Mutating a minibinder against an HTH luxR-type domain

The target is an HTH luxR-type domain-containing protein from Planctomycetota.

Target sequence: MRRHQAQMETWMPPDQTAGPTIRWPPLFPAKTWRRLVKRLGLSKRQAEVAALLCRECLVADIASELGISHDAVRHHSKRLFRKLGVKSRVGVVLSIVHARRGGTAPYMRM

Starting binder sequence: DEDALFDAEDIAFAARAAAYGDEEDYERIKRRLKSKRFSTSRLLRIIYAFVRNGLDDDEEVFEEILKVADENEELDLQ

Predicted starting complex, target first:
Amino acid sequence: MRRHQAQMETWMPPDQTAGPTIRWPPLFPAKTWRRLVKRLGLSKRQAEVAALLCRECLVADIASELGISHDAVRHHSKRLFRKLGVKSRVGVVLSIVHARRGGTAPYMRM
Amino acid sequence: DEDALFDAEDIAFAARAAAYGDEEDYERIKRRLKSKRFSTSRLLRIIYAFVRNGLDDDEEVFEEILKVADENEELDLQ
Repeated sequence: MRRHQAQMETWMPPDQTAGPTIRWPPLFPAKTWRRLVKRLGLSKRQAEVAALLCRECLVADIASELGISHDAVRHHSKRLFRKLGVKSRVGVVLSIVHARRGGTAPYMRM
Repeated sequence: DEDALFDAEDIAFAARAAAYGDEEDYERIKRRLKSKRFSTSRLLRIIYAFVRNGLDDDEEVFEEILKVADENEELDLQ
């Protein structure tokens, strides 16, 4: 039960009235993120794509941010999906959340 | 605009449940996830609310979110 120990400042996602630019903070602190990348065995490029997939970025935004083509983004994303055993960016995000908790498999199989 | 208002309410509800909720509030959010179809954007916002408020250990909520997302997988990489 999370309850009284977690009396922390409430964070709310930003309103989605703006365009498809990167607006969200990173899901995890940089130190935590680096540990997760290592634990999941992500390449540098896979980690960059995964970080942006977690932040509500469209393929075009990811391509622009990383200076690569739309096709390259899709290629890296599909390889990332296969590596994590997921079907979607939501699955990617949840696999990362699960790995932070010490899990070895995503929740998608339950 | 109706969807936009619905999205904001669902996200705010999830964040309140994550930050201050008890067992009943958790069951309420789980019921809403089962009864509504959510876009990928909405699902990501709910995940962020739970994780950023320190509730990233609730397997049941995340299992429901993944189930909904897998039903909508073909729209994901737009």

All structures and binding effects here are computational predictions, not experimental measurements.

Round 1 logs p.Arg52Gly, and predicted affinity is maintained. In the binder's fourth helix, Arg52 lies against target Trp11 and Pro25 and hydrogen-bonds to the backbone of target Pro26. Glycine only grazes target His4 and Trp11, while binder Asn53 picks up contact with that tryptophan. The arginine's contacts appear dispensable here. The starting sequence remains the working design.

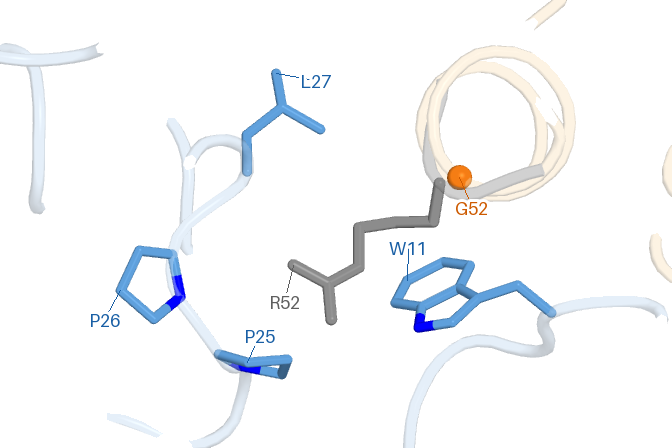
The site of p.Arg52Gly near target Trp11, Pro25 and Pro26, with old side chains gray, new ones orange and target residues blue, as in all close-ups. In every panel, a dashed line is a polar contact in that particular model; the text goes by what most predictions agree on, which may be fewer bonds.

Round 2 pairs p.Val51Tyr with p.Glu59Trp, which is predicted to make a looser binder. Tyrosine keeps the fourth-helix valine's contacts with target Leu27, Phe28 and Val97 and also reaches Arg100. In the fifth helix, tryptophan gives up the glutamate's salt bridge to target Arg101 and finds no lasting partner. Binder Tyr48 and Arg52 each lose a hydrogen bond to the target backbone. Crowding or the lost charge pair could be responsible, and neither mutation is kept.

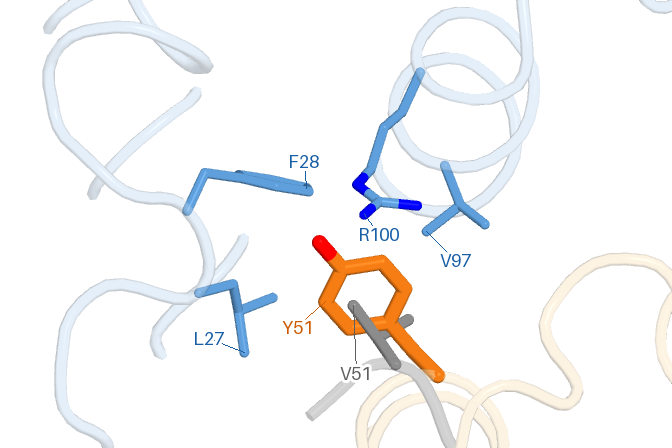
Mutation p.Val51Tyr beside target Leu27, Phe28, Val97 and Arg100.

In round 3, with p.Tyr48Ala in place, the binder is expected to bind about as well as before. Tyr48, in the fourth helix, nestles among target Trp11, Trp24, Leu27 and Cys54 and hydrogen-bonds to the backbones of Pro25 and Cys54. Alanine merely brushes target Leu27. The binder shifts and its Arg52 takes up a bond to the Pro25 backbone, which may compensate in part, but the contacts do not explain why so large a loss is tolerated. The working design keeps tyrosine.

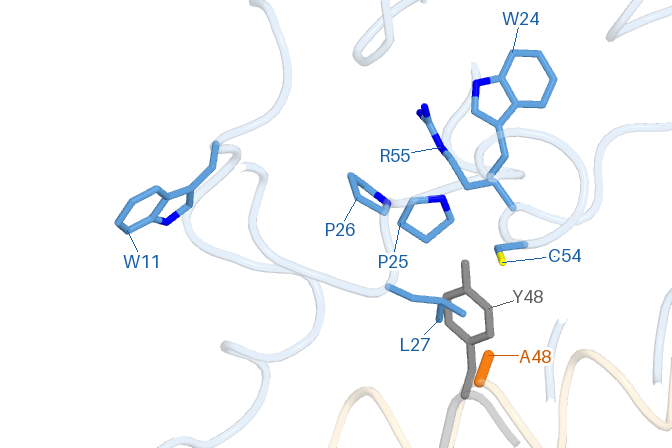
Mutation p.Tyr48Ala among target Trp11, Trp24, Pro25, Leu27 and Cys54.

The change in round 4 is p.Leu77Phe, and the computed verdict is neutral for binding. In the binder's C-terminal tail, Leu77 rests on target Val59, Ser77 and Phe81, and its backbone hydrogen-bonds to target Arg74. Phenylalanine holds no consistent contact, suggesting that this end of the tail contributes little at this stage. It is not retained.

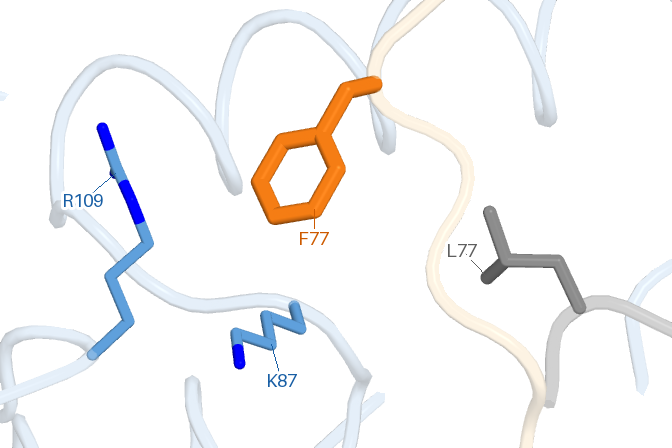
Mutation p.Leu77Phe with target Lys87 and Arg109, the old binder overlaid on the new pose.

Round 5 combines p.Glu73Asn with p.Leu77Phe, and predicted affinity is seemingly the same as the working design's. Binder Glu73, also in the tail, only skims target Lys87, and asparagine has no regular partner. This time Phe77 reproduces the leucine's contacts. Similar outcomes with the phenylalanine on and off the target suggest a loosely placed tail. Both mutations are set aside.

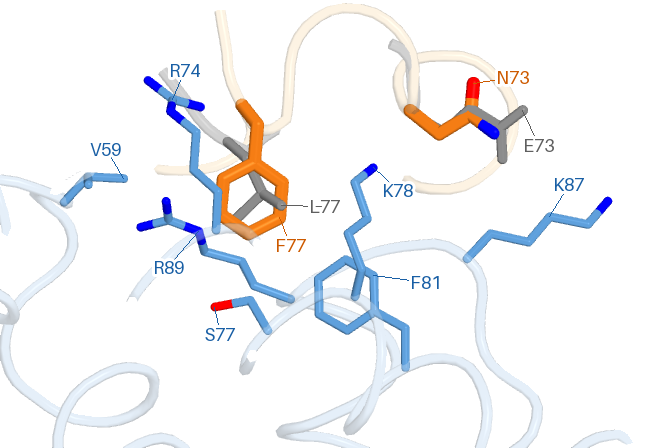
Mutations p.Leu77Phe and p.Glu73Asn with target Val59, Arg74, Ser77, Phe81 and Lys87.

With p.Ser41Arg and p.Ala69Gly in round 6, the modelled binder grips the target better. Early in the fourth helix, the serine's hydrogen bond to target Glu56 becomes a salt bridge, with the arginine also lying along that acidic side chain. In the fifth helix, Ala69 sits against target Val90, whereas glycine makes only glancing contact with Val90 and Ser88. The binder repositions, and its Arg45 also settles against target Glu56. Charge pairing and extra room near Val90 are both plausible contributors, but this round cannot separate them. Both enter the working design.

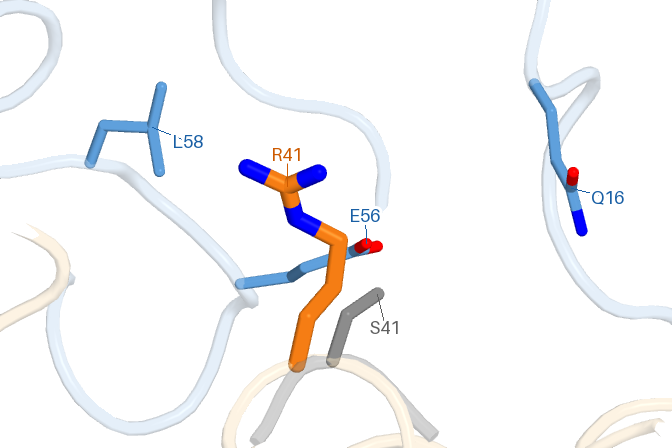
Mutation p.Ser41Arg near target Gln16, Glu56 and Leu58.

Round 7 logs p.Leu66Tyr and p.Glu73Tyr, and predicted affinity worsens. Binder Leu66, in the fifth helix, touches target Leu94, and tyrosine extends this to Gly91, Tyr107 and Met108. Binder Tyr73 leans on target Lys87, which the glutamate hardly reached. The pose moves, however, and binder Arg45 and Asp56 lose close packing with target Glu56 and Arg101, respectively. The rings may gain local contact at the expense of the overall fit. Neither is carried forward.

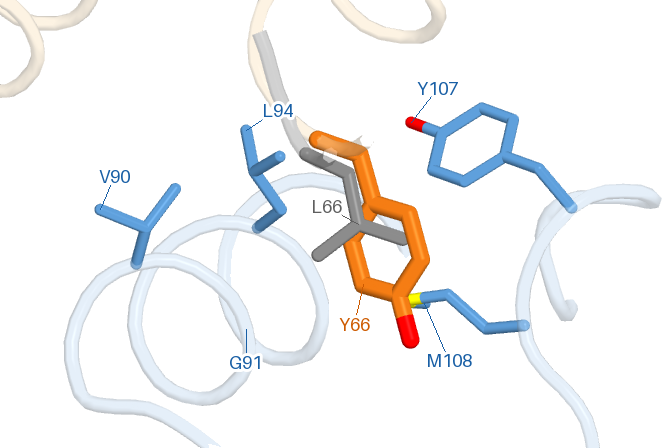
Mutation p.Leu66Tyr beside target Val90, Gly91, Leu94, Tyr107 and Met108.

In round 8, p.Arg45Glu with p.Leu75Phe is predicted to make the binder neither tighter nor looser. Arg45, in the fourth helix, forms a salt bridge with target Glu56 but also sits near the like charge of target Arg23. Glutamate rests on target Trp24 instead, so losing an attraction may be offset by losing a repulsion. In the tail, Leu75 contacts target Arg74, Ser77 and Phe81, while phenylalanine finds no settled place. The working design is unchanged.

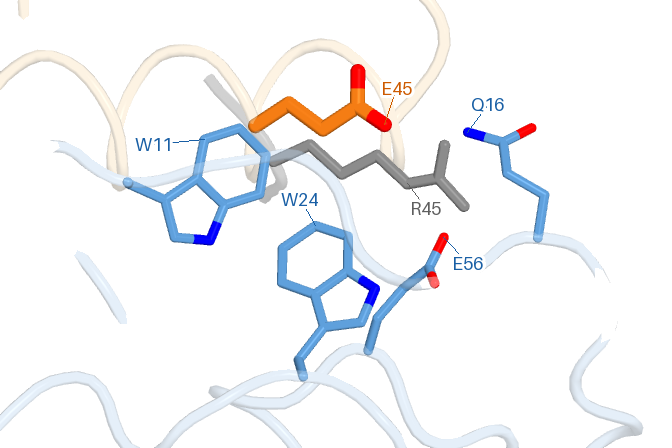
Mutation p.Arg45Glu with target Trp11, Gln16, Trp24 and Glu56.

In round 9, with p.Asp57Ile in place, the binder is expected to bind better. In the loop between the fourth and fifth helices, aspartate only brushes target Arg101, and isoleucine lightly touches both Arg101 and Leu94. The binder moves, bringing its Ile11 and Arg45 onto target Pro13 and its Arg52 onto target Pro25. A nonpolar side chain may suit the edge of the hydrophobic surface around Leu94, though such faint contact hardly explains the gain alone. Ile57 joins the working design.

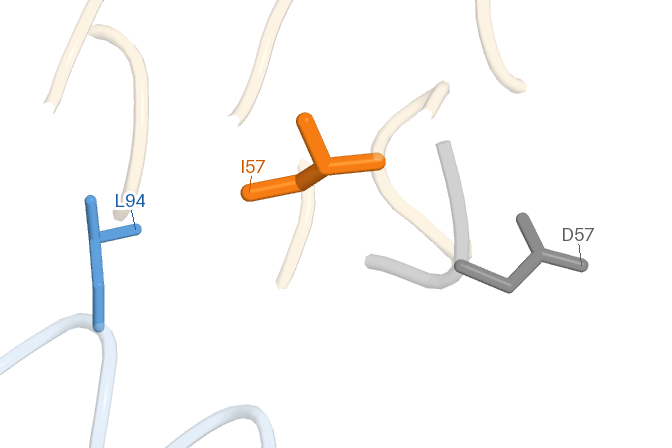
Mutation p.Asp57Ile near target Leu94, the old binder overlaid on the new pose.

The change in round 10 is p.Gly69Ala, and the computed verdict is destabilizing for binding. The restored methyl group meets target Val90 again, but binder Asp70 loses its hydrogen bond to target Ser88 and binder Glu73 leaves target Phe81. Although alanine usually suits a helix better, glycine may let this helix end approach the target more closely. This reversal isolates position 69 and supports a role for glycine in the current design, so Gly69 stays.

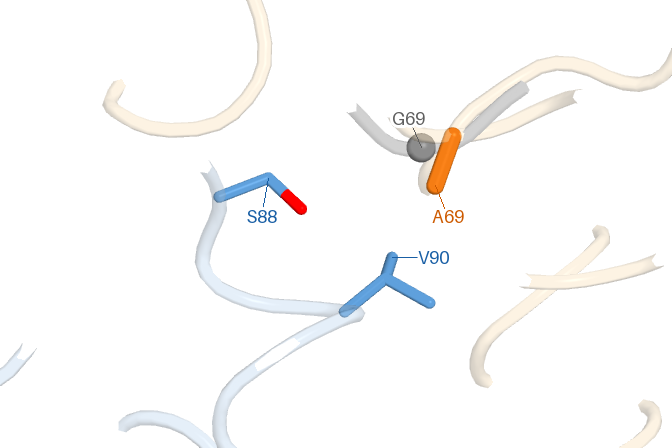
Mutation p.Gly69Ala beside target Ser88 and Val90.

Round 11 brings p.Phe13Arg and p.Arg45Glu, with predicted affinity seemingly the same. Position 13, in the binder's second helix, has no lasting target contact with either side chain. Glu45 gives up the salt bridge to target Glu56, keeps contact with Pro13 and Trp24, and adds Trp11. This bridge again looks dispensable, perhaps because binder Arg41 can pair with the same glutamate. Neither mutation is adopted.

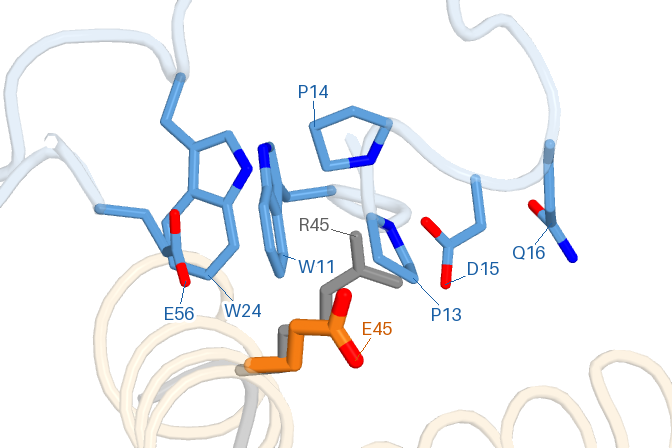
Mutation p.Arg45Glu among target Trp11, Pro13, Trp24 and Glu56.

With p.Phe13Asn in round 12, the modelled binder grips the target about the same. Like phenylalanine and arginine, asparagine makes no consistent target contact here. The pose shifts, with binder Leu44 gaining target Val90 while binder Ile11 and Arg45 leave target Pro13. Position 13 appears to matter little to the interface, and phenylalanine remains.

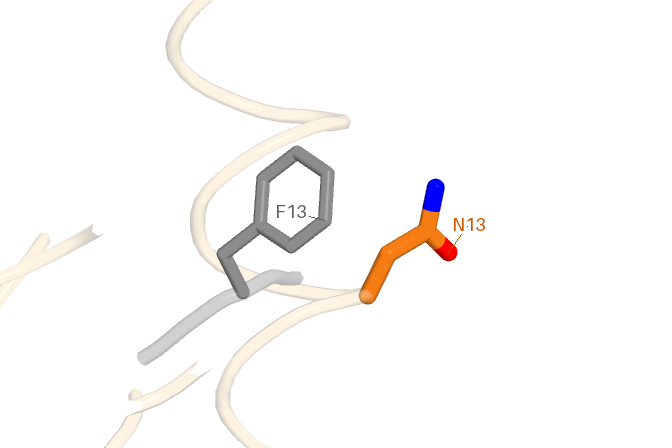
Mutation p.Phe13Asn, the old binder overlaid on the new pose, with no target residue near enough to draw.

Round 13 logs p.Glu64Ile and p.Glu73Asp, and predicted affinity improves. Position 64, in the fifth helix, has no sustained target contact before or after. Binder Glu73 lies against target Phe81 and Ser88 and hydrogen-bonds to the Arg89 backbone, whereas the shorter aspartate only skims target Lys87. As the pose changes, binder Leu75 settles onto target Val59, Arg74 and Ser77. Releasing position 73 may let the tail seat its leucine, but neither mutation is tested alone. Both pass into the working design.

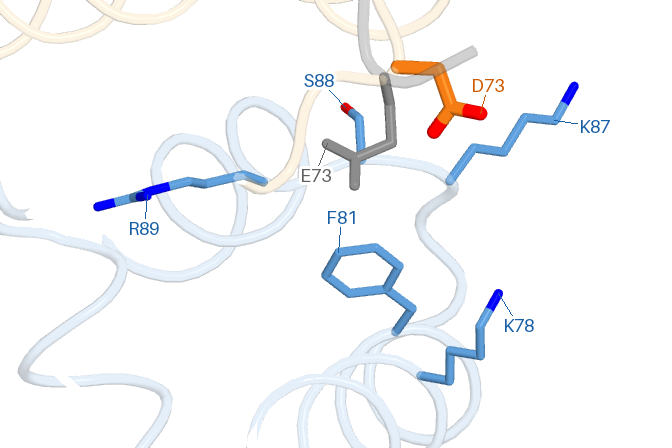
Mutation p.Glu73Asp with target Phe81, Lys87, Ser88 and Arg89.

In round 14, p.Asn53His is predicted to make the binder neither tighter nor looser. At the end of the fourth helix, neither side chain engages the target reliably in the current pose, which probably accounts for the tolerance. Elsewhere, binder Thr40 gains target Val90 and binder Arg45 loses target Trp24. Asn53 is kept.

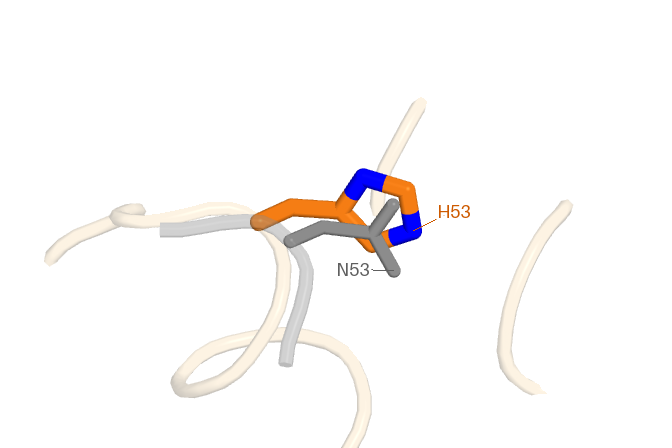
Mutation p.Asn53His, with no target residue near enough to draw.

In round 15, with p.Arg52Lys in place, the binder is expected to bind worse. Binder Arg52 by now has no stable target partner, while lysine hydrogen-bonds to the backbone of target Pro26 and touches Leu27. The binder shifts, and its Leu75 loses a backbone hydrogen bond to target Arg89. Since glycine was tolerated earlier, a need for arginine is unlikely, and the new contacts may instead draw the binder into a poorer position. Lysine is dropped.

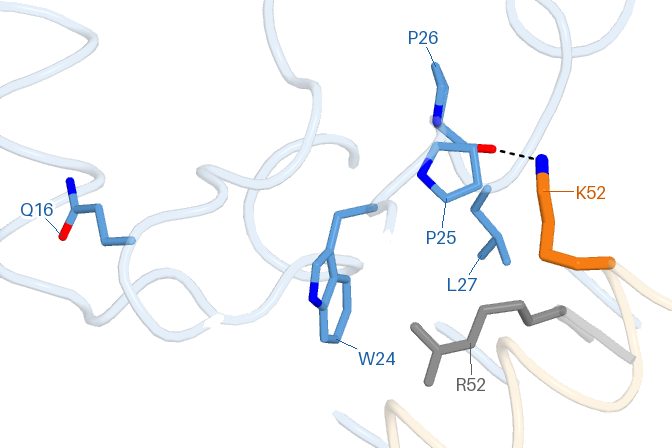
Mutation p.Arg52Lys near target Trp24, Pro25, Pro26 and Leu27.

The changes in round 16 are p.Asp58Ala and p.Phe62Arg, and the computed verdict is strongly destabilizing for binding. Binder loop position 58 holds no regular target contact in either form. Phe62, in the fifth helix, lies against target Leu94 and Tyr107, but arginine keeps only Leu94. The pose shifts and binder Leu77 leaves target Arg89. Putting a charge on this hydrophobic patch is the likelier cause, although Asp58 could also matter to the binder's own structure. Both are discarded.

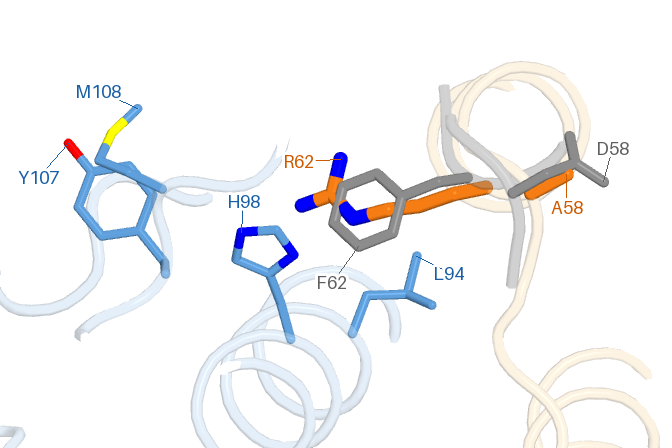
Mutations p.Phe62Arg and p.Asp58Ala with target Leu94, His98, Tyr107 and Met108.

Round 17 combines p.Glu63Pro with p.Leu75Phe, and predicted affinity is seemingly lower. Proline touches target Tyr107 where glutamate had no fixed partner, but it may distort the binder's fifth helix. Phe75 keeps the leucine's contacts with target Leu53, Val59 and Ser77 and adds Ile62, yet loses Arg74 and the backbone bond to Arg89. The pose moves, and binder Leu77 leaves target Glu56 and Arg89. Phe75 was tolerated in round 8, so any cost from it would depend on context. Neither mutation is kept.

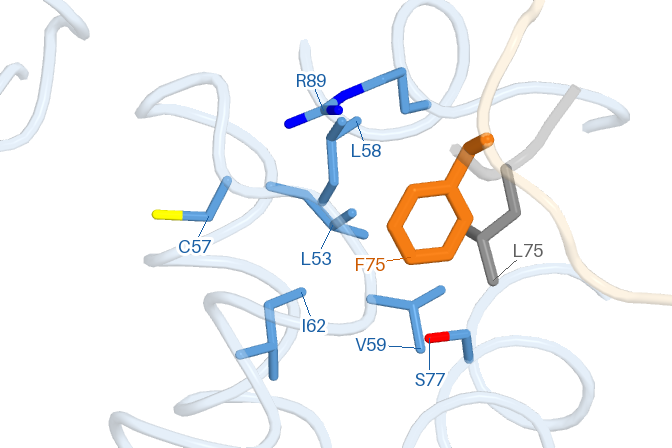
Mutation p.Leu75Phe among target Leu53, Val59, Ile62, Ser77 and Arg89.

With p.Glu63Val and p.Leu77Phe in round 18, the modelled binder grips the target worse. Val63 makes no lasting target contact, and Phe77 keeps the leucine's contacts with target Glu56 and Arg89 while adding Leu58. These contacts do not explain the decline. Phe77 was neutral twice before, and both replacements of binder Glu63 favor helices less than glutamate, so suspicion falls on position 63, without proof. The working design stands.

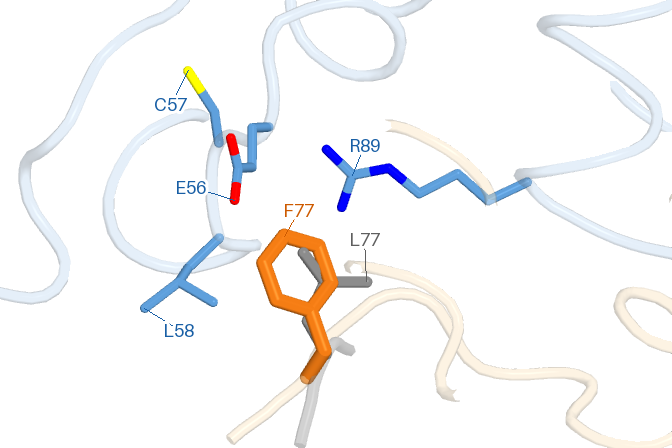
Mutation p.Leu77Phe beside target Glu56, Leu58 and Arg89.

The best design overall is the one from round 13, carrying p.Ser41Arg, p.Asp57Ile, p.Glu64Ile, p.Ala69Gly and p.Glu73Asp. It is predicted to bind far better than the starting design, with a confidently modelled interface.

Final binder sequence: DEDALFDAEDIAFAARAAAYGDEEDYERIKRRLKSKRFSTRRLLRIIYAFVRNGLDIDEEVFEIILKVGDENDELDLQ

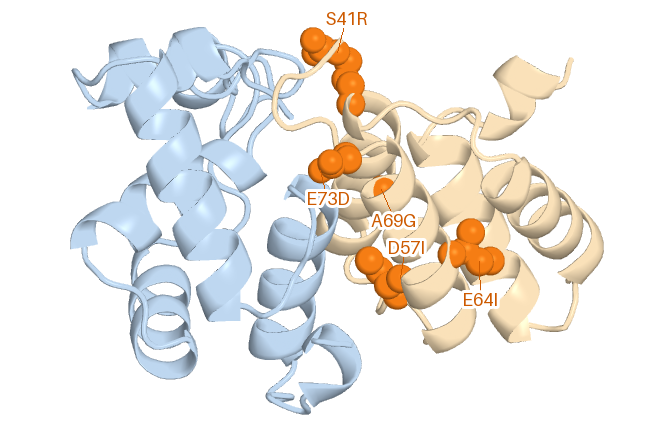
The final complex, with the target pale blue, the binder pale orange and side chains that differ from the start as orange spheres.

For this target, the predictions favor a hydrophobic face on the binder's fourth and fifth helices. Binder Leu43, Leu44, Ile47, Val51, Ile65 and Leu66 cover target Leu27, Val90, Val93, Leu94 and Val97 with aliphatic side chains, and binder Phe62 sets an aromatic ring against target Leu94 and Tyr107. Binder Tyr48 meets target Trp24, Leu27 and Cys54, though alanine was tolerated there early on.

Around that core, the models favor a positive residue at binder position 41 facing target Glu56, with Arg45 apparently optional, and an acidic one at position 56 facing target Arg101. They also favor isoleucine at 57, glycine at 69 beside an Asp70 that bonds to target Ser88, and a tail that seats Leu75 against target Leu53, Val59, Arg74 and Ser77. They disfavor alanine at 69, lysine at 52 and, on the evidence of paired mutations only, a charge at 62, tyrosine at 51, 66 or 73, tryptophan at 59, and proline or valine at 63. Extra contacts from a larger side chain repeatedly fail to improve predicted binding, so each mutation is best judged by how the whole binder sits afterward.